Q: Which two proteins are involved, and where do they meet?
Target, a cysteine-rich domain-containing protein from Archaea: MDEEPDYDGSVSVIHPLEVIEAKLQEIKAAVKKPLGKKYAAYYGCLLLRPKEIAIDEYENPSIMERLIEALGGSVVNFPLKNECCGSYNVASNKEAVVDANYRIITNARRNGADAIVTSCPLCHFNLKEMQKEVKKVHPEFAGLPVYYFSELMVEAFGIEMEG
Starting binder, a 90-residue minibinder: GTRRYLVLFIFRGKKNEIIALYFSFDDNDNIVDIGTVPFEVDPDFDSEKAARAAMSQVIVYESDDDDDDEEEIEEVVREQLEKLNEYFNQ

Here is the predicted structure of the unmutated complex.
Amino acid sequence: MDEEPDYDGSVSVIHPLEVIEAKLQEIKAAVKKPLGKKYAAYYGCLLLRPKEIAIDEYENPSIMERLIEALGGSVVNFPLKNECCGSYNVASNKEAVVDANYRIITNARRNGADAIVTSCPLCHFNLKEMQKEVKKVHPEFAGLPVYYFSELMVEAFGIEMEG
Amino acid sequence: GTRRYLVLFIFRGKKNEIIALYFSFDDNDNIVDIGTVPFEVDPDFDSEKAARAAMSQVIVYESDDDDDDEEEIEEVVREQLEKLNEYFNQ
Repeated sequence: MDEEPDYDGSVSVIHPLEVIEAKLQEIKAAVKKPLGKKYAAYYGCLLLRPKEIAIDEYENPSIMERLIEALGGSVVNFPLKNECCGSYNVASNKEAVVDANYRIITNARRNGADAIVTSCPLCHFNLKEMQKEVKKVHPEFAGLPVYYFSELMVEAFGIEMEG
Repeated sequence: GTRRYLVLFIFRGKKNEIIALYFSFDDNDNIVDIGTVPFEVDPDFDSEKAARAAMSQVIVYESDDDDDDEEEIEEVVREQLEKLNEYFNQ
């Protein structure tokens, strides 16, 4: 039995999706407001996922899709779910980052997604913020909302947040 | 009272806002409460690297109380954010 002390030594660092996988049934049972939309689960590339915290199949993960479904949402086919968003290249190659975001978001949209869901904070920031730059280069770009998975959980649990 | 442990997911809310989504578990690993604790952070502390690292981690700690204490949750999260910020500003 591994019981940790009360101070900072009592804090364990675990990847969020590992906890979700372990408690998926309890999470599903706690849902109060089932999600009703279609989501594209976006994992990003290997450079943004620590290998020591790989969950499911490294090349074909499914835990975010299972979370979305447990919360009442629907999951779309998302061929580009493991593509790099280019976030690490923003300062040095903005054009490549814009192109990657365009392809990823447009692919999710073409496959019927109402939103993209991510578990990577860097990808979350990049996909949200780069859409205005994508629109400048591709005026026809329509975009999609981008959520961190915790935001979906809060909604599904019926927790009201102050606006 | 009953022994509990809390599992905290940290994510961003609105400007300079951090939200802790917490699950409270009893001795049998059953969820006995779920909630959120939003709080403001100093813009200097909310650096991209420290915030992203915090969001990529789950905080787990044991609590003596029967009720979840929002002040305790905020303190735990702030301590972790400060450690990460110090790490990235070496």

A: The target's site is largely greasy. One helix offers Pro16, Val19 and Ile20, with Lys23 and Glu26 further along; others offer Pro121, Leu122, Phe125, Met153, Val154 and Phe157. The target strand at Ser12 to Ile14 lies beside binder strand 4. Binder strands 1 and 2 supply most of the greasy cover, and helix 1 reaches Pro121 and Tyr148. Nothing here is a binding measurement: structures and effects alike are computed by a prediction model.

Q: The first candidate carries Lys14Arg, Gly35Leu, Val58Asn and Glu62Lys. In the starting binder, Lys14 touches target Gly163, Gly35 grazes Ile159, and Glu62 sits near the like-charged Glu3. Val58, on strand 4, pairs backbone to backbone with Ile14 and covers Ile14, Pro16 and Val19. What follows?

A: The predicted effect is strongly negative, so the starting binder remains the working design. The model settles on no reliable pose, leaving no new contacts to read. Polar Asn58 may suit the greasy patch poorly, but four mutations came together.

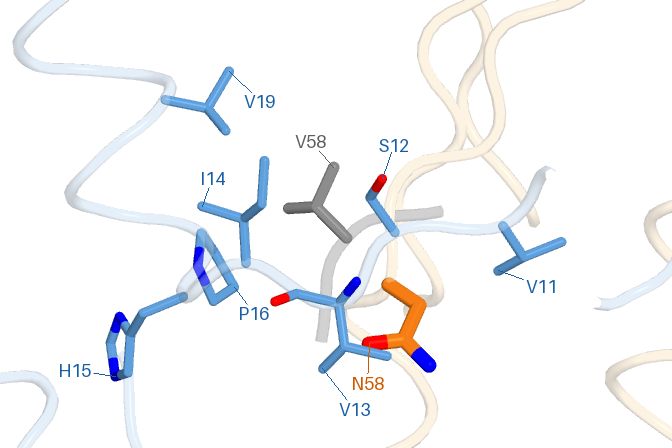
Val58Asn, old side chain gray, new one orange and target residues blue, including Ile14, Pro16 and Val19, with the variant laid onto the earlier pose. Only one of the repeated predictions is pictured each time, with dashes for its possible hydrogen bonds; the discussion ignores those that don't recur across predictions.

Q: Next come Phe11Arg, Ile19Val, Glu48Phe and Glu62Arg. Phe11, on strand 1, covers target Ser150, Glu151 and Val154; Ile19, on strand 2, meets Met161; Glu48, on helix 1, lies on Phe125; Glu62 is still near Glu3.

A: This candidate is predicted to be harmful, and the working design stands. Arg11 only brushes Glu151 and Met161. Val19 keeps Met161, Phe48 gains Leu122 beside Phe125, and Arg62 has no lasting contact. The pose moves: binder Leu6 and Leu8 reach Val19, Pro16 and Ser150, while Phe9 leaves Pro16, Val19 and Ile20. Charged Arg11 is probably a weak replacement for a greasy ring beside Val154.

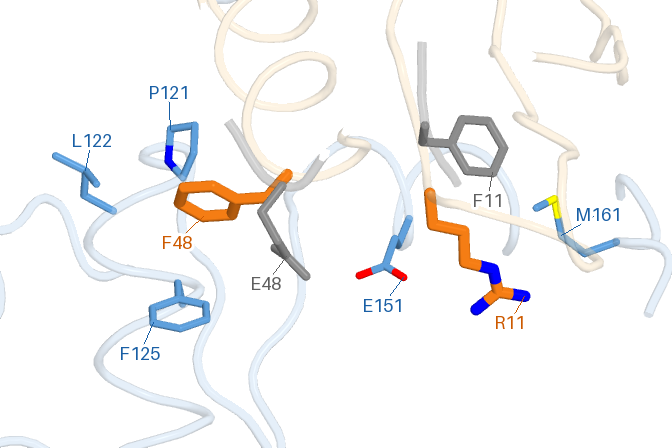
Phe11Arg and Glu48Phe near target Leu122, Phe125, Glu151 and Met161, with the old binder laid onto the new pose.

Q: What about Phe23Ile, Phe25Pro, Glu48Gly and Arg52Lys? On strand 2, Phe23 covers target Met153 and Phe157, and Phe25 lies on Lys23. On helix 1, Glu48 meets Phe125 and Arg52 meets Pro121 and Leu122.

A: It is predicted to be very harmful and is dropped. Ile23 keeps Phe157 but not Met153, Pro25 and Gly48 touch nothing steadily, and Lys52 moves to Phe125. Phe9, Phe11 and Ile31 pick up Met153, Met161 and Ile27, though Phe9 loses Pro16. The smaller side chains at 23 and 25 likely cover less, but the shares can't be separated.

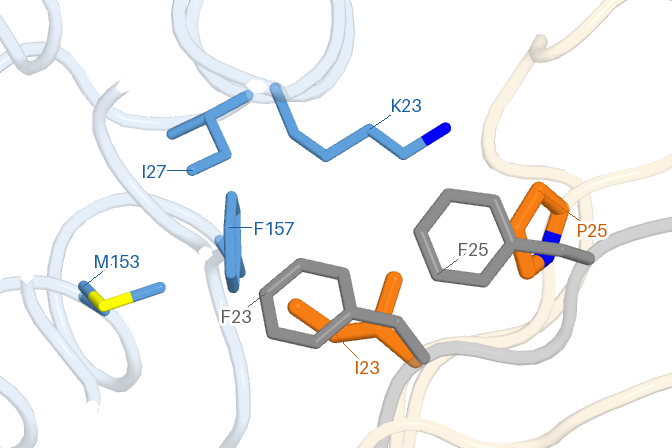
Phe23Ile and Phe25Pro beside target Lys23, Ile27, Met153 and Phe157.

Q: Another candidate has Phe9Gln, Glu48Tyr, Arg52Pro and Glu62Asp. Phe9, on strand 1, covers target Pro16, Val19, Ile20 and Phe149; the other three have the contacts already described.

A: The predicted effect is negative, and the working design is unchanged. Gln9 loses all of Phe9's contacts. Tyr48 keeps Phe125, Pro52 keeps only Leu122, and Asp62 touches nothing steadily. The pose shifts, and Phe11 leaves Ser150. A polar side chain at 9 plausibly fits this greasy patch badly, though it was not tested alone.

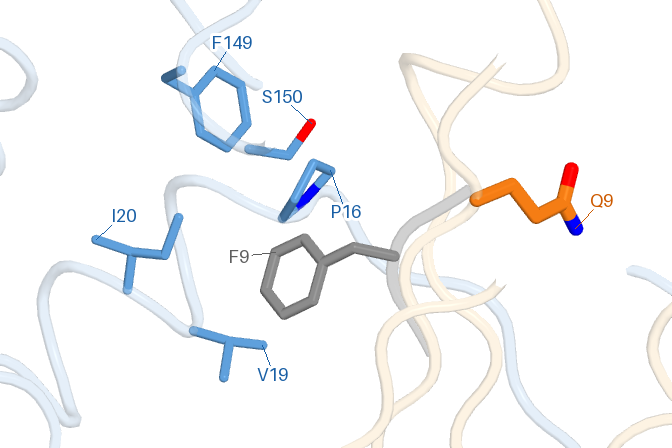
Phe9Gln near target Pro16, Val19, Ile20, Phe149 and Ser150.

Q: Glu48Arg comes alone. The old side chain lies on target Phe125. Does reversing its charge matter?

A: It is predicted to be harmless, and the working design stays as it was. Arg48 drops Phe125, so that contact seems dispensable. Leu6 and Leu8 gain Val19 and Pro16 as Phe9 gives up Pro16, Val19 and Ile20, while Arg4 comes near the like-charged Lys23.

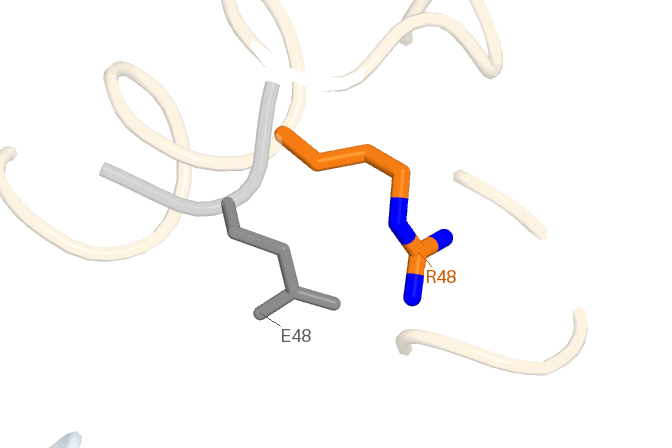
Glu48Arg, with the old binder laid onto the new pose and no target residue close enough to be drawn.

Q: Now Phe11Leu, Glu48Asn and Arg52Gln. Phe11 covers target Ser150, Glu151 and Val154, Glu48 meets Phe125, and Arg52 meets Pro121 and Leu122.

A: A large negative effect is predicted, so none is kept. Leu11 holds Ser150 and Glu151 but loses Val154, Asn48 makes no steady contact, and Gln52 merely skims Pro121 and Leu122. Met55 also leaves Tyr148. Thinner cover across strand 1 and helix 1 may be the cause, but no single mutation can be blamed.

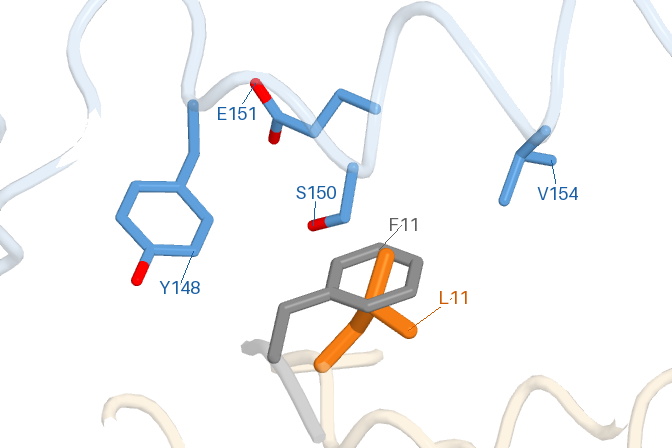
Phe11Leu near target Tyr148, Ser150, Glu151 and Val154.

Q: Ile34Val is a single mutation on strand 3, where Ile34 lies against target Phe157. What does the trimmed side chain do?

A: It makes next to no predicted difference, and the working design keeps Ile34. Val34 still lies on Phe157, presumably because it remains greasy.

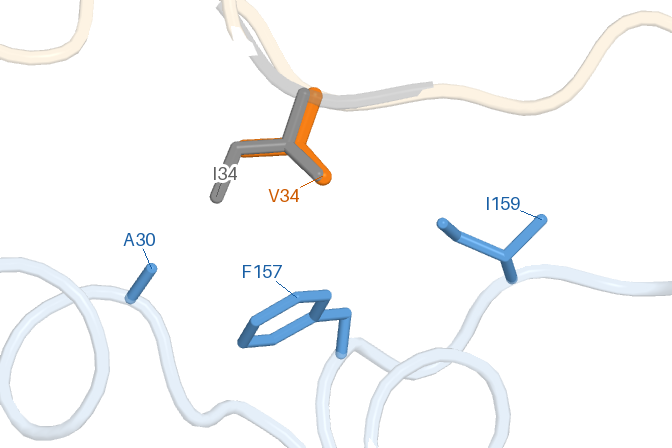
Ile34Val near target Ala30, Phe157 and Ile159.

Q: The following candidate combines Ile31Gln, Glu48Asp, Ile59Glu and Tyr61Met. Ile31, in a loop, lies on target Glu26; Glu48 on Phe125; Ile59, on strand 4, on Val11; and Tyr61 grazes Ser10.

A: It is predicted to be severely harmful, and the working design holds. With no trustworthy pose, the new contacts are unknown. Charged Glu59 in place of a greasy residue beside Val11 is one possible reason among four mutations.

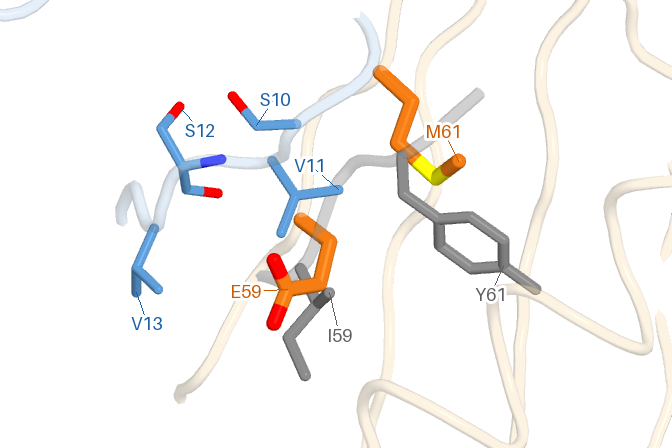
Ile59Glu and Tyr61Met near target Ser10, Val11, Ser12 and Val13.

Q: Phe25Leu is alone. Phe25 sits on strand 2 against target Lys23. Is the ring needed?

A: Apparently not: the mutation is predicted to be helpful, and it enters the working design. Leu25 just grazes Lys23, but the backbones of Asp29 and Ile31 now hydrogen-bond to Lys23 and Glu26. Phe23 trades Met153 for Ile27. The added hydrogen bonds may account for the gain.

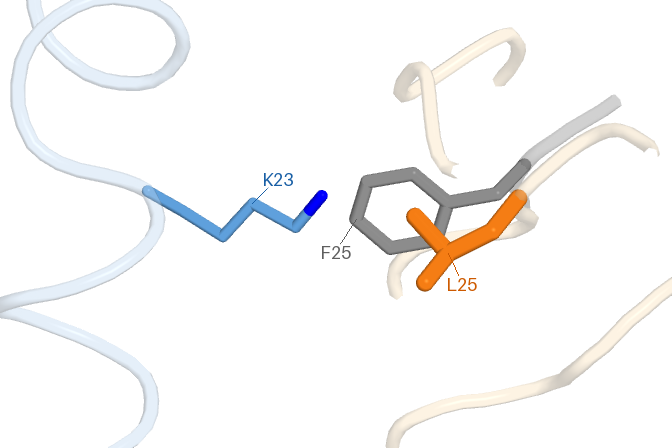
Phe25Leu beside target Lys23.

Q: On that new background come Phe9Leu, Phe23His, Asn30Gln and Ile59Val. Phe9 covers target Pro16, Val19, Ile20, Phe149 and Met153; Phe23 covers Ile27 and Phe157; loop residue Asn30 brushes Glu26; Ile59 brushes Val11 and Ser12.

A: The predicted effect is strongly negative, and the working design is retained. No dependable pose emerges, so contacts cannot explain the result. Loss of greasy bulk at 9 and 23 is a reasonable suspicion, no more.

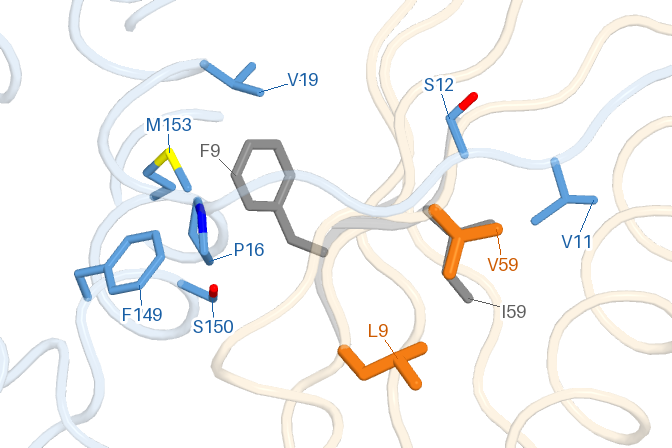
Phe9Leu and Ile59Val near target Val11, Pro16, Val19, Phe149 and Met153, with the variant laid onto the earlier pose.

Q: Consider Gly13Arg, Lys15Arg and Val58Ala. Gly13 and Lys15, in the loop after strand 1, touch nothing steadily. Val58 pairs with the backbone of target Ile14 and covers Ile14, Pro16 and Val19.

A: Together they are predicted to be helpful, and all three are carried forward. Arg13 brushes Phe125 and Arg15 lies on Gly163. Ala58 keeps the backbone pairing, Ile14 and Pro16, but not Val19. The pose shifts: Leu6 covers Val19 and Lys23 and Leu8 covers Pro16, as Phe9 leaves Pro16, Val19 and Ile20. The two leucines may make up for the greasy cover lost, but credit cannot be divided.

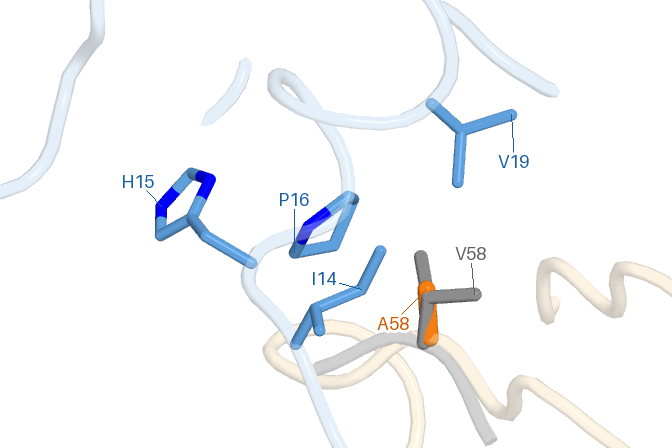
Val58Ala near target Ile14, His15, Pro16 and Val19.

Q: The next candidate has Phe9Trp, Leu25Ala, Ile34Gln and Ala58Ser. Phe9's backbone now hydrogen-bonds to target Ser150, Leu25 lies on Lys23, Ile34 on Phe157, and Ala58 on Ile14 and Pro16 while pairing with Ile14's backbone.

A: It is predicted to be very harmful and is set aside. The model gives no pose worth reading. Three of the mutations make the binder smaller or more polar where it meets the target, which may contribute.

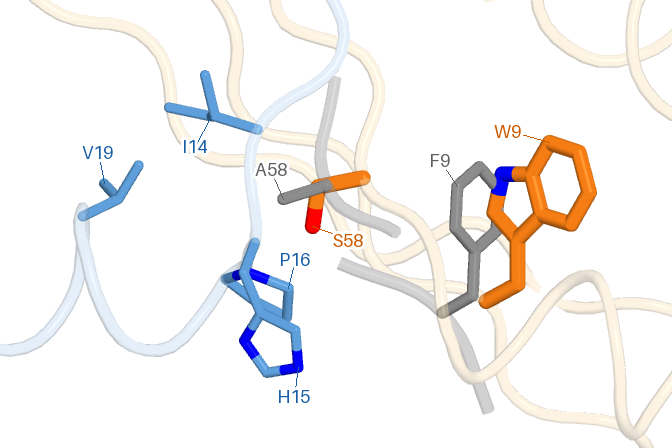
Ala58Ser and Phe9Trp, with target Ile14, His15, Pro16 and Val19.

Q: Glu75Arg, on helix 2, is tried alone. Glu75 has no steady contact with the target. Does the opposite charge change anything?

A: The effect is predicted to be neutral, and the working design retains Glu75. Arg75 does lie against target Tyr7, but that extra contact seems to add little.

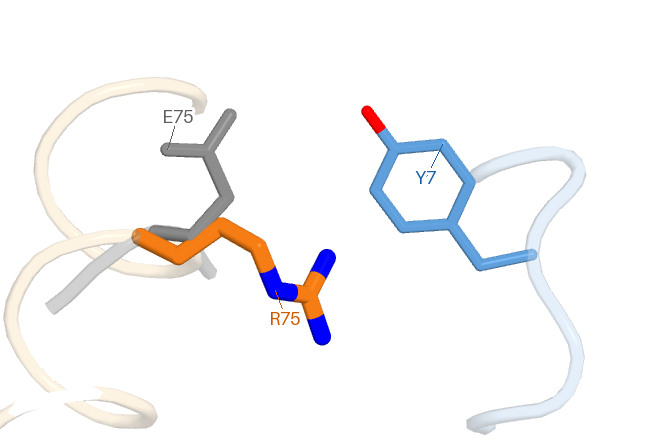
Glu75Arg near target Tyr7.

Q: Ala58Leu is also alone. Ala58 pairs with the backbone of target Ile14 and covers Ile14 and Pro16. Would a larger greasy side chain do more?

A: The predicted effect is negative, so Ala58 stays. Leu58 keeps the pairing and both contacts and even adds Val19, but Leu6 and Leu8 lose Val19. The bigger side chain probably crowds them out.

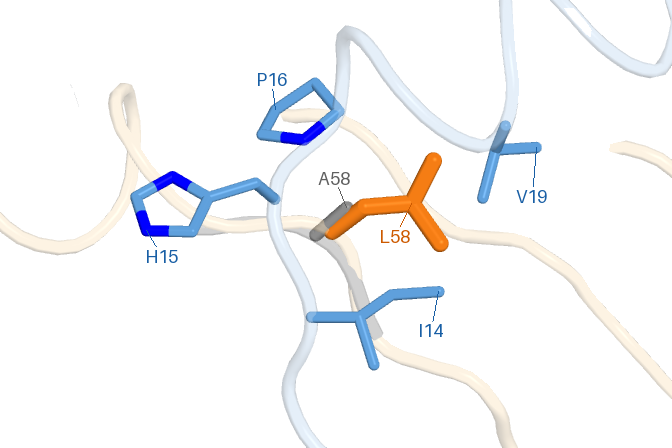
Ala58Leu near target Ile14, His15, Pro16 and Val19.

Q: Then Asn30His, Ala58Ser and Tyr87Glu. Asn30 brushes target Glu26, Ala58 is as before, and Tyr87, on helix 2, has no steady contact.

A: This candidate is predicted to be harmful, and the working design is kept. His30 hydrogen-bonds to Glu26, Arg13 forms a salt bridge with Glu129, and Phe23 and Glu48 gain Val19 and Phe125. Against that, Arg52 leaves Phe125, and Ser58 keeps Ile14 but loses Pro16. Glu87 still touches nothing steadily. Serine's polarity may suit Pro16 less well, though the mutations are not separated.

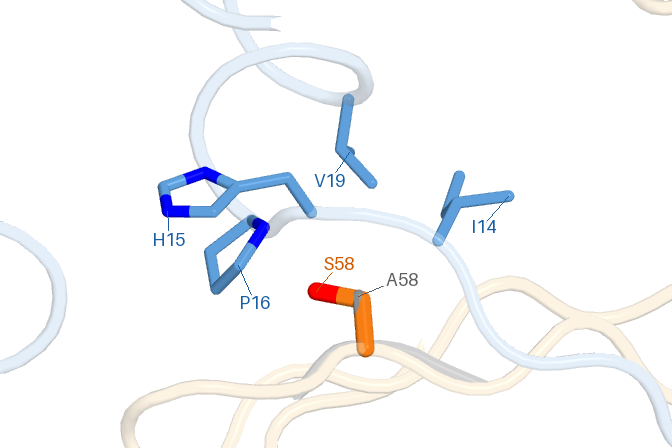
Ala58Ser near target Ile14, His15, Pro16 and Val19.

Q: What of Leu8Trp, Phe9Ser, Met55Ile and Glu62Asn? Leu8 covers target Pro16, Val19 and Met153. Phe9's backbone hydrogen-bonds to Ser150, and Glu62's backbone pairs with that of Ser10. Met55, on helix 1, covers Pro121 and Tyr148, with a backbone hydrogen bond to Tyr148.

A: A large negative effect is predicted, and nothing is carried forward. Trp8 swaps Met153 for Ile20, and Ile55 preserves all of Met55's contacts. Ser9 and Asn62 only graze Ser150 and Ser10, Ala58 leaves Ile14, and Phe23 gains Ile27. Losing the hydrogen bonds at 9 and 62 may be part of the cause.

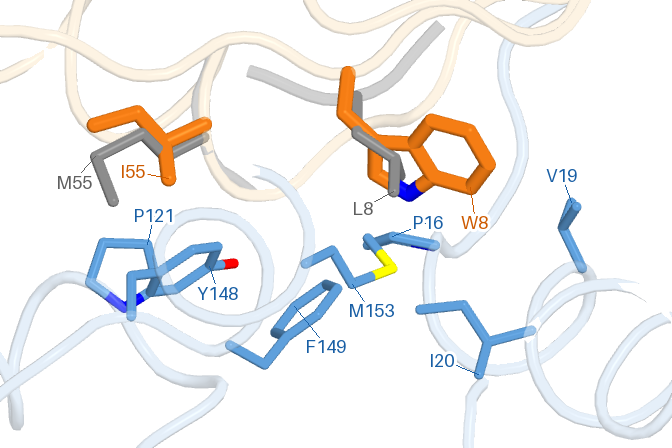
Leu8Trp and Met55Ile near target Pro16, Val19, Ile20, Pro121, Tyr148 and Met153.

Q: Now Asn30Arg, Arg52Met, Ile59Leu and Tyr61Phe. Asn30 brushes target Glu26, Arg52 lies on Phe125, Ile59 brushes Val11 and Ser12, and Tyr61 covers Tyr7, Ser10 and Val11.

A: The predicted effect is positive, and all four join the working design. Arg30 lies on the oppositely charged Glu26, Met52 covers Leu122 and Phe125, and Leu59 settles on Val11. Phe61 keeps only Val11, and Glu62 loses its pairing with Ser10. Phe11 gains Phe125, and Arg13 forms a salt bridge with Glu129. Greasy Met52 probably suits Leu122 and Phe125, but the gain belongs to the set.

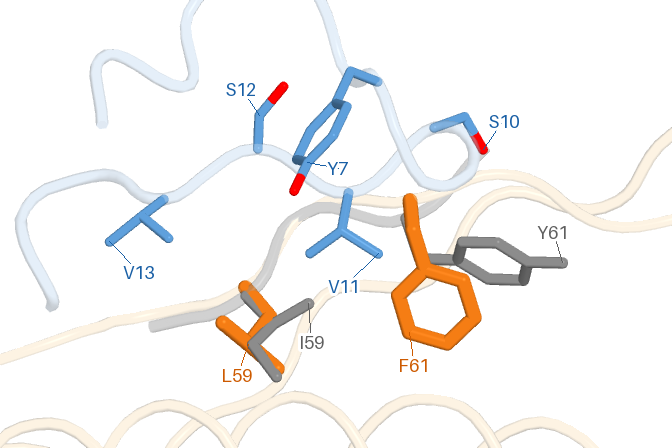
Tyr61Phe and Ile59Leu near target Tyr7, Ser10, Val11, Ser12 and Val13.

Q: And Ile10Met, Arg13Glu and Tyr87Glu? Ile10, on strand 1, covers target Ser150, Glu151 and Val154; Arg13 touches Phe125 and Glu129, with a salt bridge to Glu129; Tyr87 lies on Glu52.

A: As a group they are predicted to be harmless, with no gain, so the working design is unchanged. Met10 keeps every contact of Ile10. Glu13 bridges to Lys128 instead, and Glu87 loses Glu52. Leu8, Thr36 and Glu48 gain Phe149, Met161 and Phe125, while Arg15 loses its hydrogen bond to Gly163's backbone. One salt bridge replacing another may explain the balance.

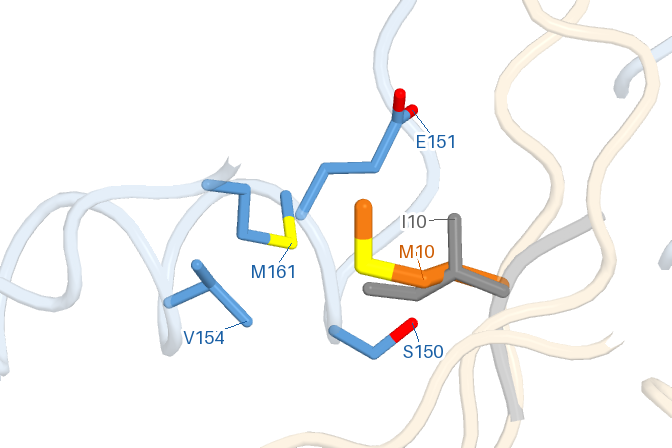
Ile10Met near target Ser150, Glu151, Val154 and Met161.

Q: Which design is the overall best, and what does it carry?

A: It is the working design with Phe25Leu, Gly13Arg, Lys15Arg, Val58Ala, Asn30Arg, Arg52Met, Ile59Leu and Tyr61Phe. It is predicted to be far better than the starting binder, with a confidently modelled interface.
Best design: GTRRYLVLFIFRRKRNEIIALYFSLDDNDRIVDIGTVPFEVDPDFDSEKAAMAAMSQALVFESDDDDDDEEEIEEVVREQLEKLNEYFNQ

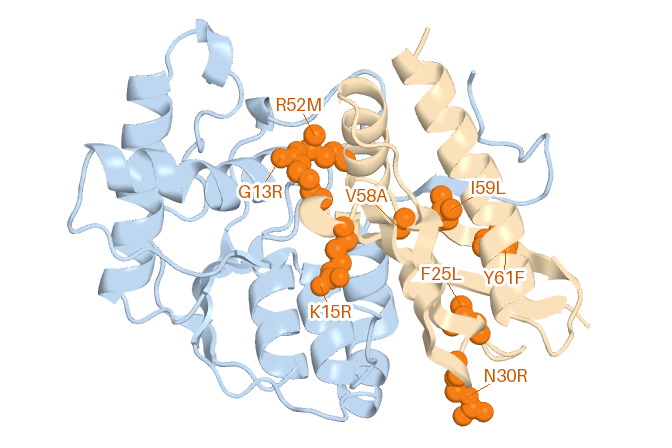
The whole complex, target pale blue and binder pale orange, with side chains that differ from the start as orange spheres.

Q: What does this target want from a binder?

A: The predictions favor greasy cover on strands 1 and 2. Leu6 and Leu8 serve Pro16 and Val19, Ile10 serves Val154, and Leu21 and Phe23 serve Met153 and Phe157. Position 10 seems to accept methionine. Every replacement tried at 9, 11 or 23 came in a losing group, so keeping phenylalanine there is prudent but unproven. At 25, leucine is favored over phenylalanine by a test of that mutation alone.

On strand 4, position 58 wants a small, greasy side chain that leaves the pairing with Ile14 intact. Leucine alone is unfavorable there, and asparagine and serine appear only in losing groups. Leucine at 59 and phenylalanine at 61 sit well on Val11 within a winning group.

On helix 1, Met52 suits Leu122 and Phe125, and Met55 holds Pro121 and Tyr148. Arg30 suits Glu26, while the charge at 13 looks flexible, since arginine and glutamate each find a partner. Positions 48 and 75 tolerate arginine, and 34 tolerates valine, so they offer little leverage. The main things to avoid are polar side chains facing the greasy patches and extra bulk at 58.